# Designing a minibinder against a Coleophoma ACB domain

A tryptophan in a loop near the C-terminal end is the landmark of this site on the ACB domain-containing protein from Coleophoma. The rest mixes helices and loops, with several lysines among hydrophobic side chains. The binder has 79 residues and presents two helices to this surface. Every structure and every effect on binding described here comes from a model's predictions, not from measurement.

Target: MAPTLSAEFLKAKEDAKYLAKTPAPADLLDMYAFYRQAVQEPPFESAEKPSKFALKDRAKYSAWEKVVKEGVTPEAAQTKYIDHVEGMKKTYGFDPSREPVLWGAAA

Starting binder: SREEVLRRLREFERAYREYRREDRRHERELHRAMRRAKRGGGEEAEEAEELKQWYLATGIRGDMLFEDEYRRIMEELAQ

Predicted structure:
Amino acid sequence: MAPTLSAEFLKAKEDAKYLAKTPAPADLLDMYAFYRQAVQEPPFESAEKPSKFALKDRAKYSAWEKVVKEGVTPEAAQTKYIDHVEGMKKTYGFDPSREPVLWGAAA
Amino acid sequence: SREEVLRRLREFERAYREYRREDRRHERELHRAMRRAKRGGGEEAEEAEELKQWYLATGIRGDMLFEDEYRRIMEELAQ
Repeated sequence: MAPTLSAEFLKAKEDAKYLAKTPAPADLLDMYAFYRQAVQEPPFESAEKPSKFALKDRAKYSAWEKVVKEGVTPEAAQTKYIDHVEGMKKTYGFDPSREPVLWGAAA
Repeated sequence: SREEVLRRLREFERAYREYRREDRRHERELHRAMRRAKRGGGEEAEEAEELKQWYLATGIRGDMLFEDEYRRIMEELAQ
């Protein structure tokens, strides 16, 4: 059964779209890993390990695998995701007045 | 209206195809840079690492944004 997602988690998910600068990959990978562990769609055990040549997908899988091996529960992952996004808002800035930028976003 | 949402879906599909094409192109560029780094010196290694950081950051964020937009469109169509 999929975990129930808190209002605070859903707010953090929305806030993450409006970071003013593109975060460093390590921070994005942590955010991704906590997100996947929190929502469990699919559970990690059902996720297929990407080809080593799919560099982005492999990095995402490895980051999620690390969170799983550390024993982070879905509920704990929600809290870690929220705290992580709040930290990124401080580090990278938060500007909900502008549209997210896909390519070429300033760091 | 439903017609407006369907127009958004078609626009999304076109944008997403272009995004995926660019993502694959950037991944190929990164692979080439990594091969040069194996043959070259520190300058080639720095170039590969810099491109890797850019590709990961841009691509992870892009994946998130496209997935969120698709979800929003599907939610509106379900109304």

Each trial edits the reference, meaning the best design so far, which is initially the starting binder.

## Around target Lys56 and Leu55

Trial 1 combines Thr58Val, Gly59Ala and Asp63Tyr, and is predicted to weaken binding severely. In the reference, binder Thr58 lies against target Trp103, Gly59 grazes target Lys56, and Asp63 forms salt bridges with target Lys56 and Lys60. The variant has no reliable placement. Losing the acid beside those lysines is a plausible cause, but the edits cannot be separated.

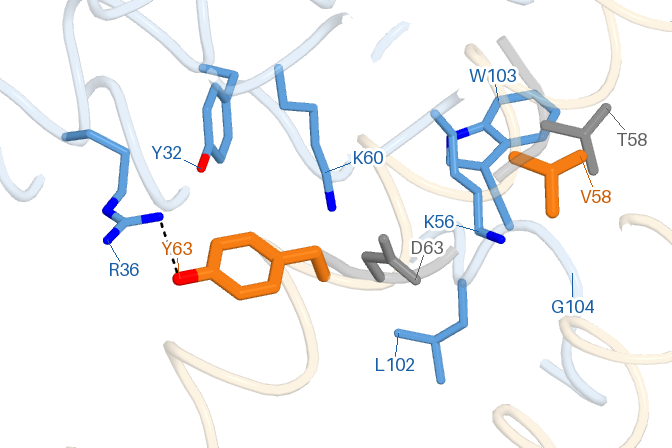
Binder Asp63Tyr and Thr58Val near target Lys56, Lys60 and Trp103, with old side chains gray, new ones orange and target residues blue. In every panel, a dashed line is a polar contact in that particular model; the description keeps to bonds found in a majority of the models.

Trial 2, Glu27Tyr, makes the binder far less likely to bind, by the model. Glu27, on the binder's first helix, hydrogen-bonds to the backbone of target Leu55. With tyrosine the model cannot settle on a complex, perhaps because the rigid ring fits poorly so close to the target's main chain.

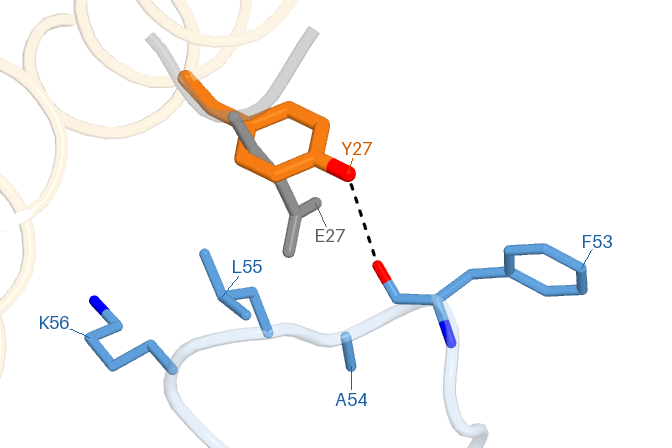
Binder Glu27Tyr beside target Phe53, Ala54, Leu55 and Lys56.

Trial 3 tries Glu27Leu, which is predicted to be tolerated, with no real gain. Leucine trades the hydrogen bond for packing against target Leu55, where binder Met34 also replaces His31 as a packing partner. The hydrogen bond therefore looks dispensable, suggesting that tyrosine's problem is size or shape. The reference keeps Glu27.

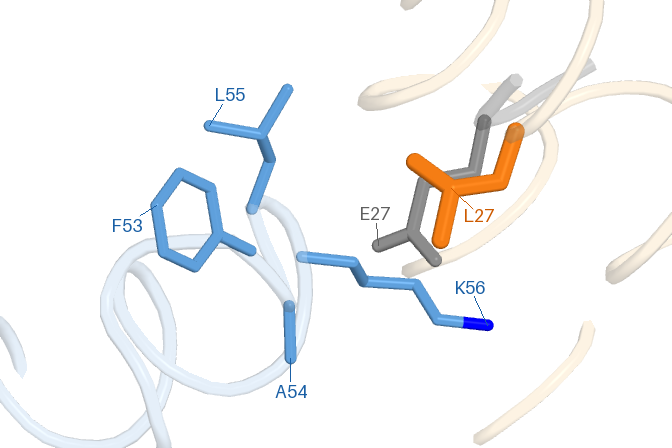
Binder Glu27Leu next to target Phe53, Leu55 and Lys56.

## The Trp103 loop and the Pro25 patch

Trial 4, Phe66Gly, brings a large predicted loss. Phe66, on the binder's second helix, rests on target Leu102, whereas glycine only brushes Trp103. Binder Phe12 and Tyr16 pick up contacts with that tryptophan, but this does not rescue the design. Glycine probably both leaves a packing gap and destabilizes the helix.

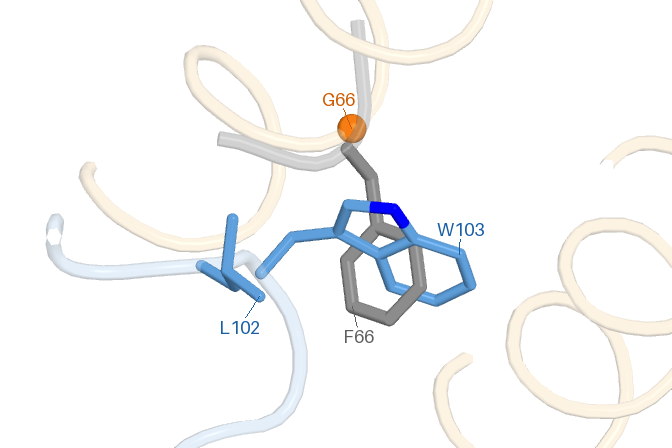
Binder Phe66Gly by target Leu102 and Trp103.

In trial 5, Glu27Phe, Leu56Ile and Phe66Val together are predicted to be very damaging. Binder Leu56 normally sits against target Pro25 and Lys56, and the variant yields no trustworthy pose to compare. The ring at position 27 echoes trial 2, although the β-branched isoleucine and valine, both less suited to helices, could also contribute.

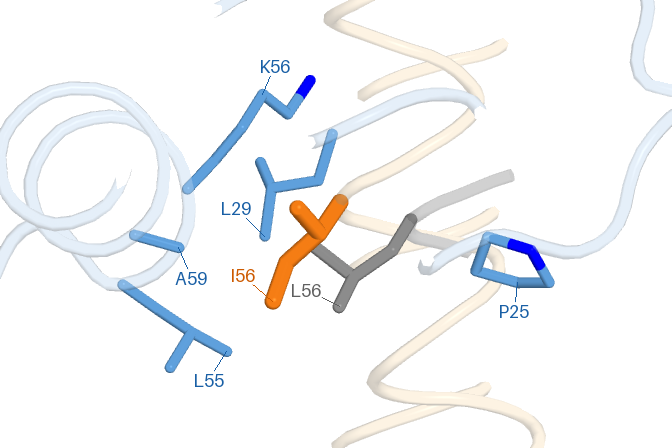
Binder Leu56Ile near target Pro25, Leu29, Leu55 and Lys56.

Trial 6, Tyr19Phe, leaves predicted binding about the same. Tyr19, on the binder's first helix, packs against target Trp103, while phenylalanine makes only a glancing contact with Lys56. Binder Thr58 and Phe66 also lose their packing on the loop. Neither the hydroxyl nor these individual contacts seem essential, and the reference is unchanged.

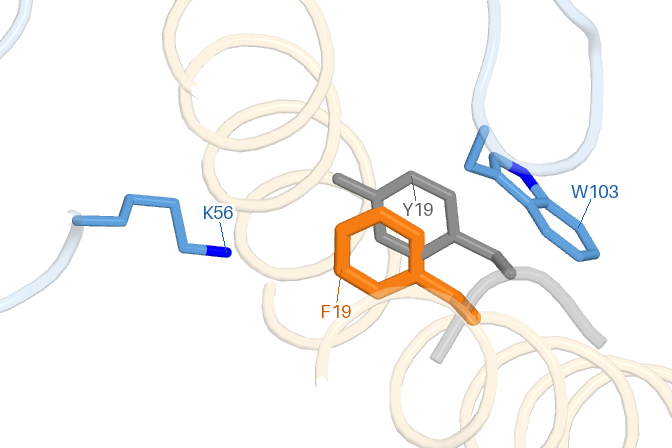
Binder Tyr19Phe with target Lys56 and Trp103.

With Tyr19Leu, trial 7, the design is predicted to bind much worse. Leucine touches target Gly104 instead of Trp103, and binder Asp63 and Phe66 stop packing on target Lys56 and Leu102. Since phenylalanine also gives up the tryptophan, that loss alone cannot explain the result. An aromatic ring here may help hold the binder's shape.

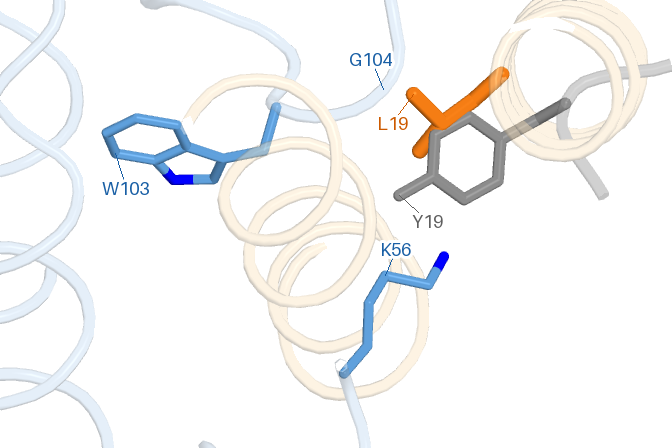
Binder Tyr19Leu near target Lys56, Trp103 and Gly104.

Trial 8 introduces Ala57Arg, Ile60Lys and Leu65Asp, and predicted binding weakens sharply. In the reference, binder Ala57 meets target Pro25, Ile60 nestles among target Leu28, Leu29, Lys56 and Lys60, and Leu65 touches target Lys17 and Leu102. No dependable complex emerges. Each edit puts a charge where a nonpolar side chain packs, which is probably costly, though none can be singled out.

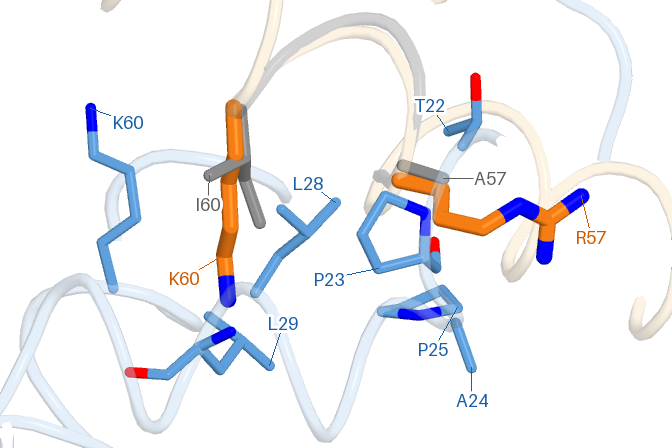
Binder Ile60Lys and Ala57Arg, overlaid on the reference pose, near target Pro25, Leu28, Leu29 and Lys60.

## From target Lys13 to Met31, and the Phe53 loop

Trial 9, Arg61Tyr, is predicted to strengthen binding. Arg61, on the binder's second helix, hydrogen-bonds to the backbone of target Lys17 and Leu19. Tyrosine bonds to the backbone of Ala16 and Leu19 and also packs against target Leu19, Pro23 and Leu28, while binder Met64 gains contact with target Ala16. The likely benefit is that tyrosine satisfies the main chain while its ring fills a hydrophobic recess. This becomes the reference.

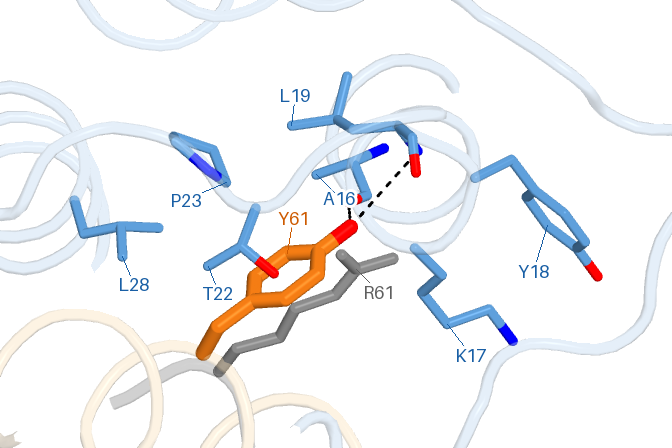
Binder Arg61Tyr among target Ala16, Lys17, Leu19, Pro23 and Leu28.

Trial 10, Arg71Glu, is a predicted gain. Arg71, further along the same helix, places a positive charge close to target Lys13, and glutamate forms a salt bridge with that lysine. Turning repulsion into attraction is the simplest explanation. Glu71 joins Tyr61 in the reference.

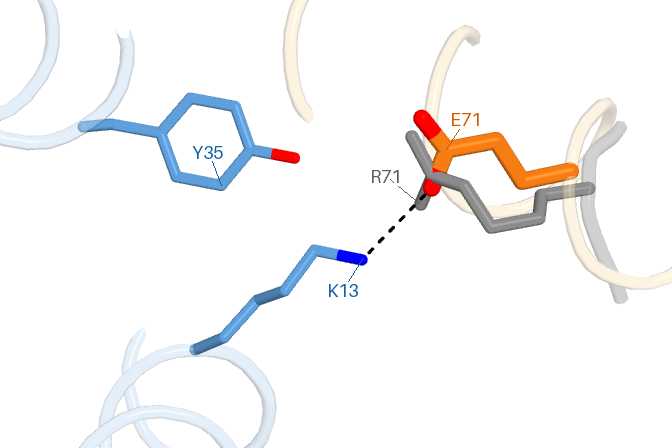
Binder Arg71Glu with target Lys13 and Tyr35.

Trial 11 groups Glu22Arg, His31Asn and Met64Ala, and the result is much less likely to bind, by the model. Binder Glu22 packs on target Trp103 and Met64 on target Ala16, Lys17 and Met31, but neither replacement holds a consistent contact. His31 bonds to the backbone of target Phe53 and packs on Phe53 and Leu55, which asparagine merely skims. A new hydrogen bond from binder Gly59's backbone to target Lys56 apparently cannot offset these losses, whose separate costs are unknown.

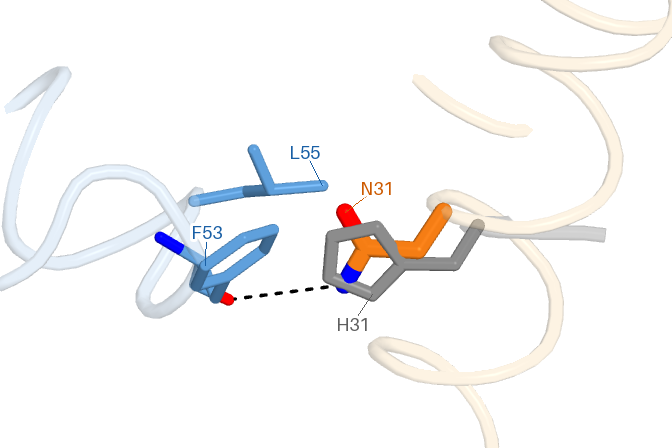
Binder His31Asn facing target Phe53 and Leu55.

In trial 12, the set Ala15Leu, Glu27Asn and Met64Phe is predicted to be advantageous. Binder Leu15 only grazes target Leu102 and Trp103, much as alanine grazes Trp103. Asn27 keeps the hydrogen bond to target Leu55's backbone and adds one to Phe53's. Phe64 meets the same target residues as methionine, Ala16, Lys17 and Met31, perhaps more snugly, while binder Tyr61 loses its bond to target Leu19. The compact amide and the larger ring are both plausible contributors, but neither is tested alone. All three edits enter the reference.

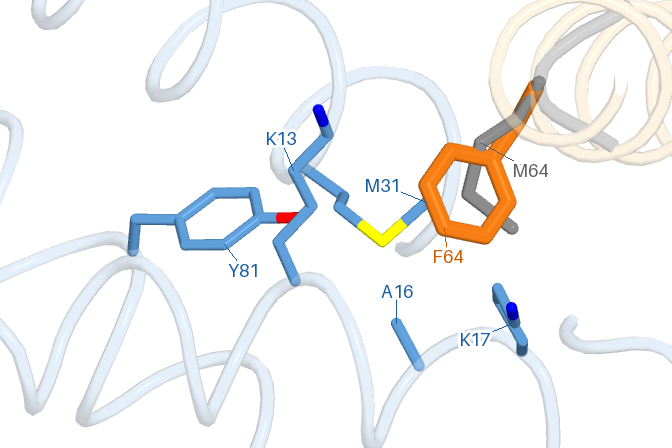
Binder Met64Phe near target Ala16, Lys17 and Met31.

## Around target Glu14, Leu102 and Leu28

Trial 13, Arg72Gln, makes no clear difference to predicted binding. Binder Arg72 forms a salt bridge with target Glu14 but also sits near the positive Lys17. Glutamine gives up both interactions and only just reaches Lys17, so the lost attraction and relieved repulsion may cancel. The reference keeps arginine.

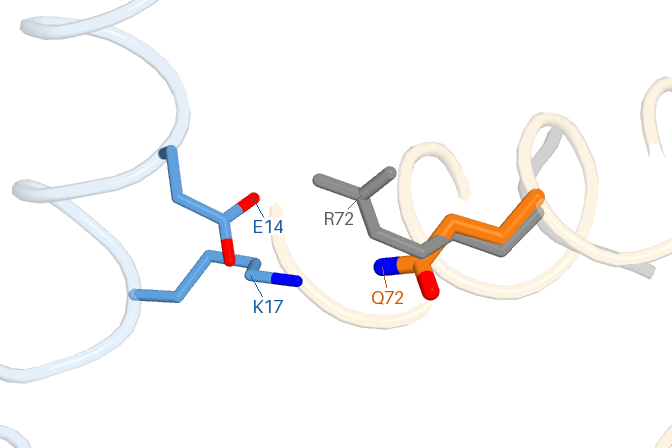
Binder Arg72Gln beside target Glu14 and Lys17.

Trial 14, Leu15Tyr, is predicted to be neutral and is not retained. On the binder's first helix, leucine's light touch on target Leu102 and Trp103 becomes an equally light one on Ala105. The ring seems to find little to pack against.

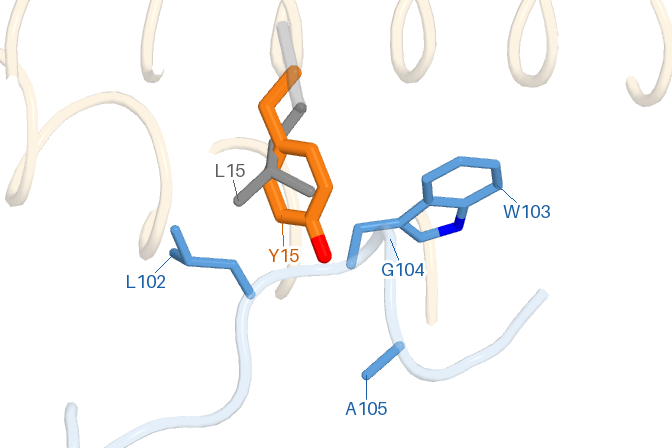
Binder Leu15Tyr near target Leu102, Trp103 and Ala105.

After Leu15Met, trial 15, the design is about as likely to bind as before, by the model. Methionine loses the faint contact with target Trp103 and just brushes Leu102. Position 15 appears too peripheral to distinguish these side chains, and leucine stays.

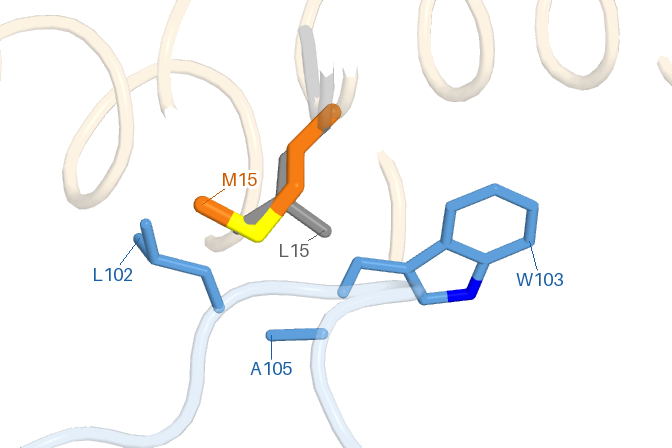
Binder Leu15Met near target Leu102, Trp103 and Ala105.

Trial 16, Arg72His, brings neither a predicted gain nor a loss. Histidine is in only slight contact with target Glu14 and Lys17, and binder Asp68 gains a salt bridge with target Lys13. As with glutamine, arginine's salt bridge appears expendable. The reference is unchanged.

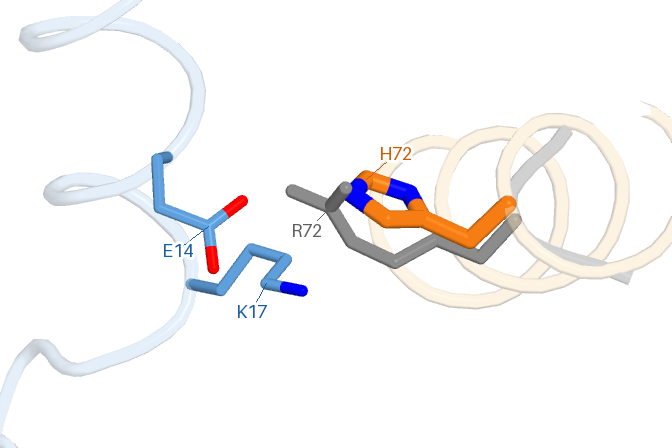
Binder Arg72His beside target Glu14 and Lys17.

Trial 17, Ile60Val, is predicted to be tolerated without improving binding. Valine still packs on target Leu28, Lys56 and Lys60 but no longer reaches Leu29. Binder Tyr61 loses contact with target Thr22, and Asp68 again pairs with target Lys13. A slightly smaller hydrophobic side chain seems sufficient, though the reference retains isoleucine.

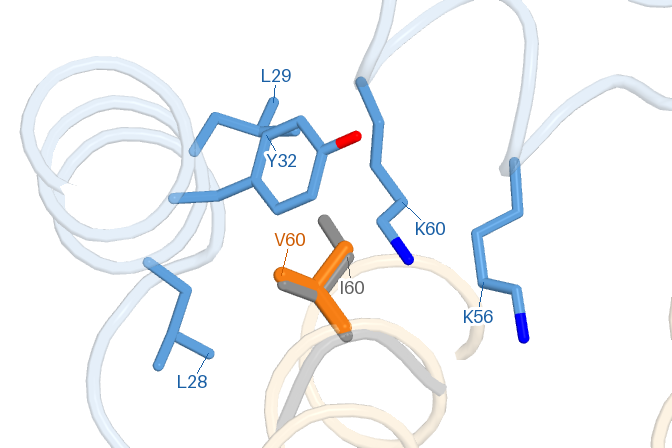
Binder Ile60Val among target Leu28, Leu29, Lys56 and Lys60.

## What the target asks of a binder

The best design is the one from trial 12, carrying Ala15Leu, Glu27Asn, Arg61Tyr, Met64Phe and Arg71Glu. It is predicted to bind far better than the starting binder, and its modelled interface is confident.

Final binder: SREEVLRRLREFERLYREYRREDRRHNRELHRAMRRAKRGGGEEAEEAEELKQWYLATGIYGDFLFEDEYERIMEELAQ

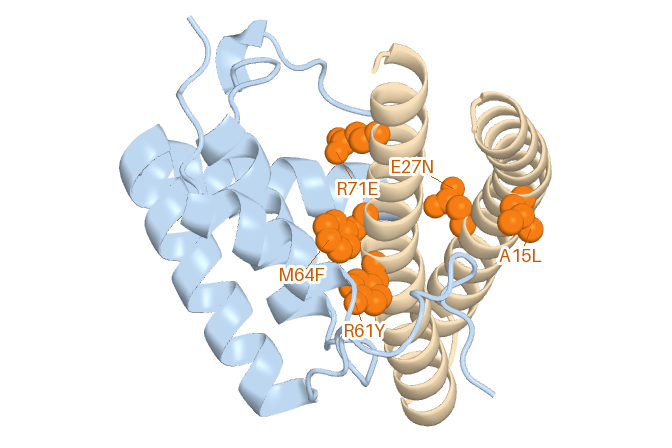
The final complex, with the target pale blue, the binder pale orange and side chains that differ from the start as orange spheres.

The predictions favor a largely hydrophobic second helix. Binder position 60 suits isoleucine or valine against target Leu28, position 61 a tyrosine that both packs and bonds to backbone, and position 64 methionine or phenylalanine against target Met31. Acids face the target's lysines: Glu71 at Lys13 is supported by a single edit, while Asp23 at Lys56, Asp63 at Lys56 and Lys60, and Asp68 at Lys17 rest mainly on modelled contacts.

On the first helix, the predictions favor an aromatic residue at position 19 and a modest side chain at 27, with Asn27 and His31 engaging the backbone around target Phe53. Positions 15 and 72 accept the alternatives tried. The changes to avoid are an aromatic ring at 27, leucine at 19, glycine in place of Phe66 and a return to positive charge opposite target Lys13. Evidence from combined edits also argues against charging the nonpolar positions 57, 60 and 65 or shrinking the side chains at 31 and 64.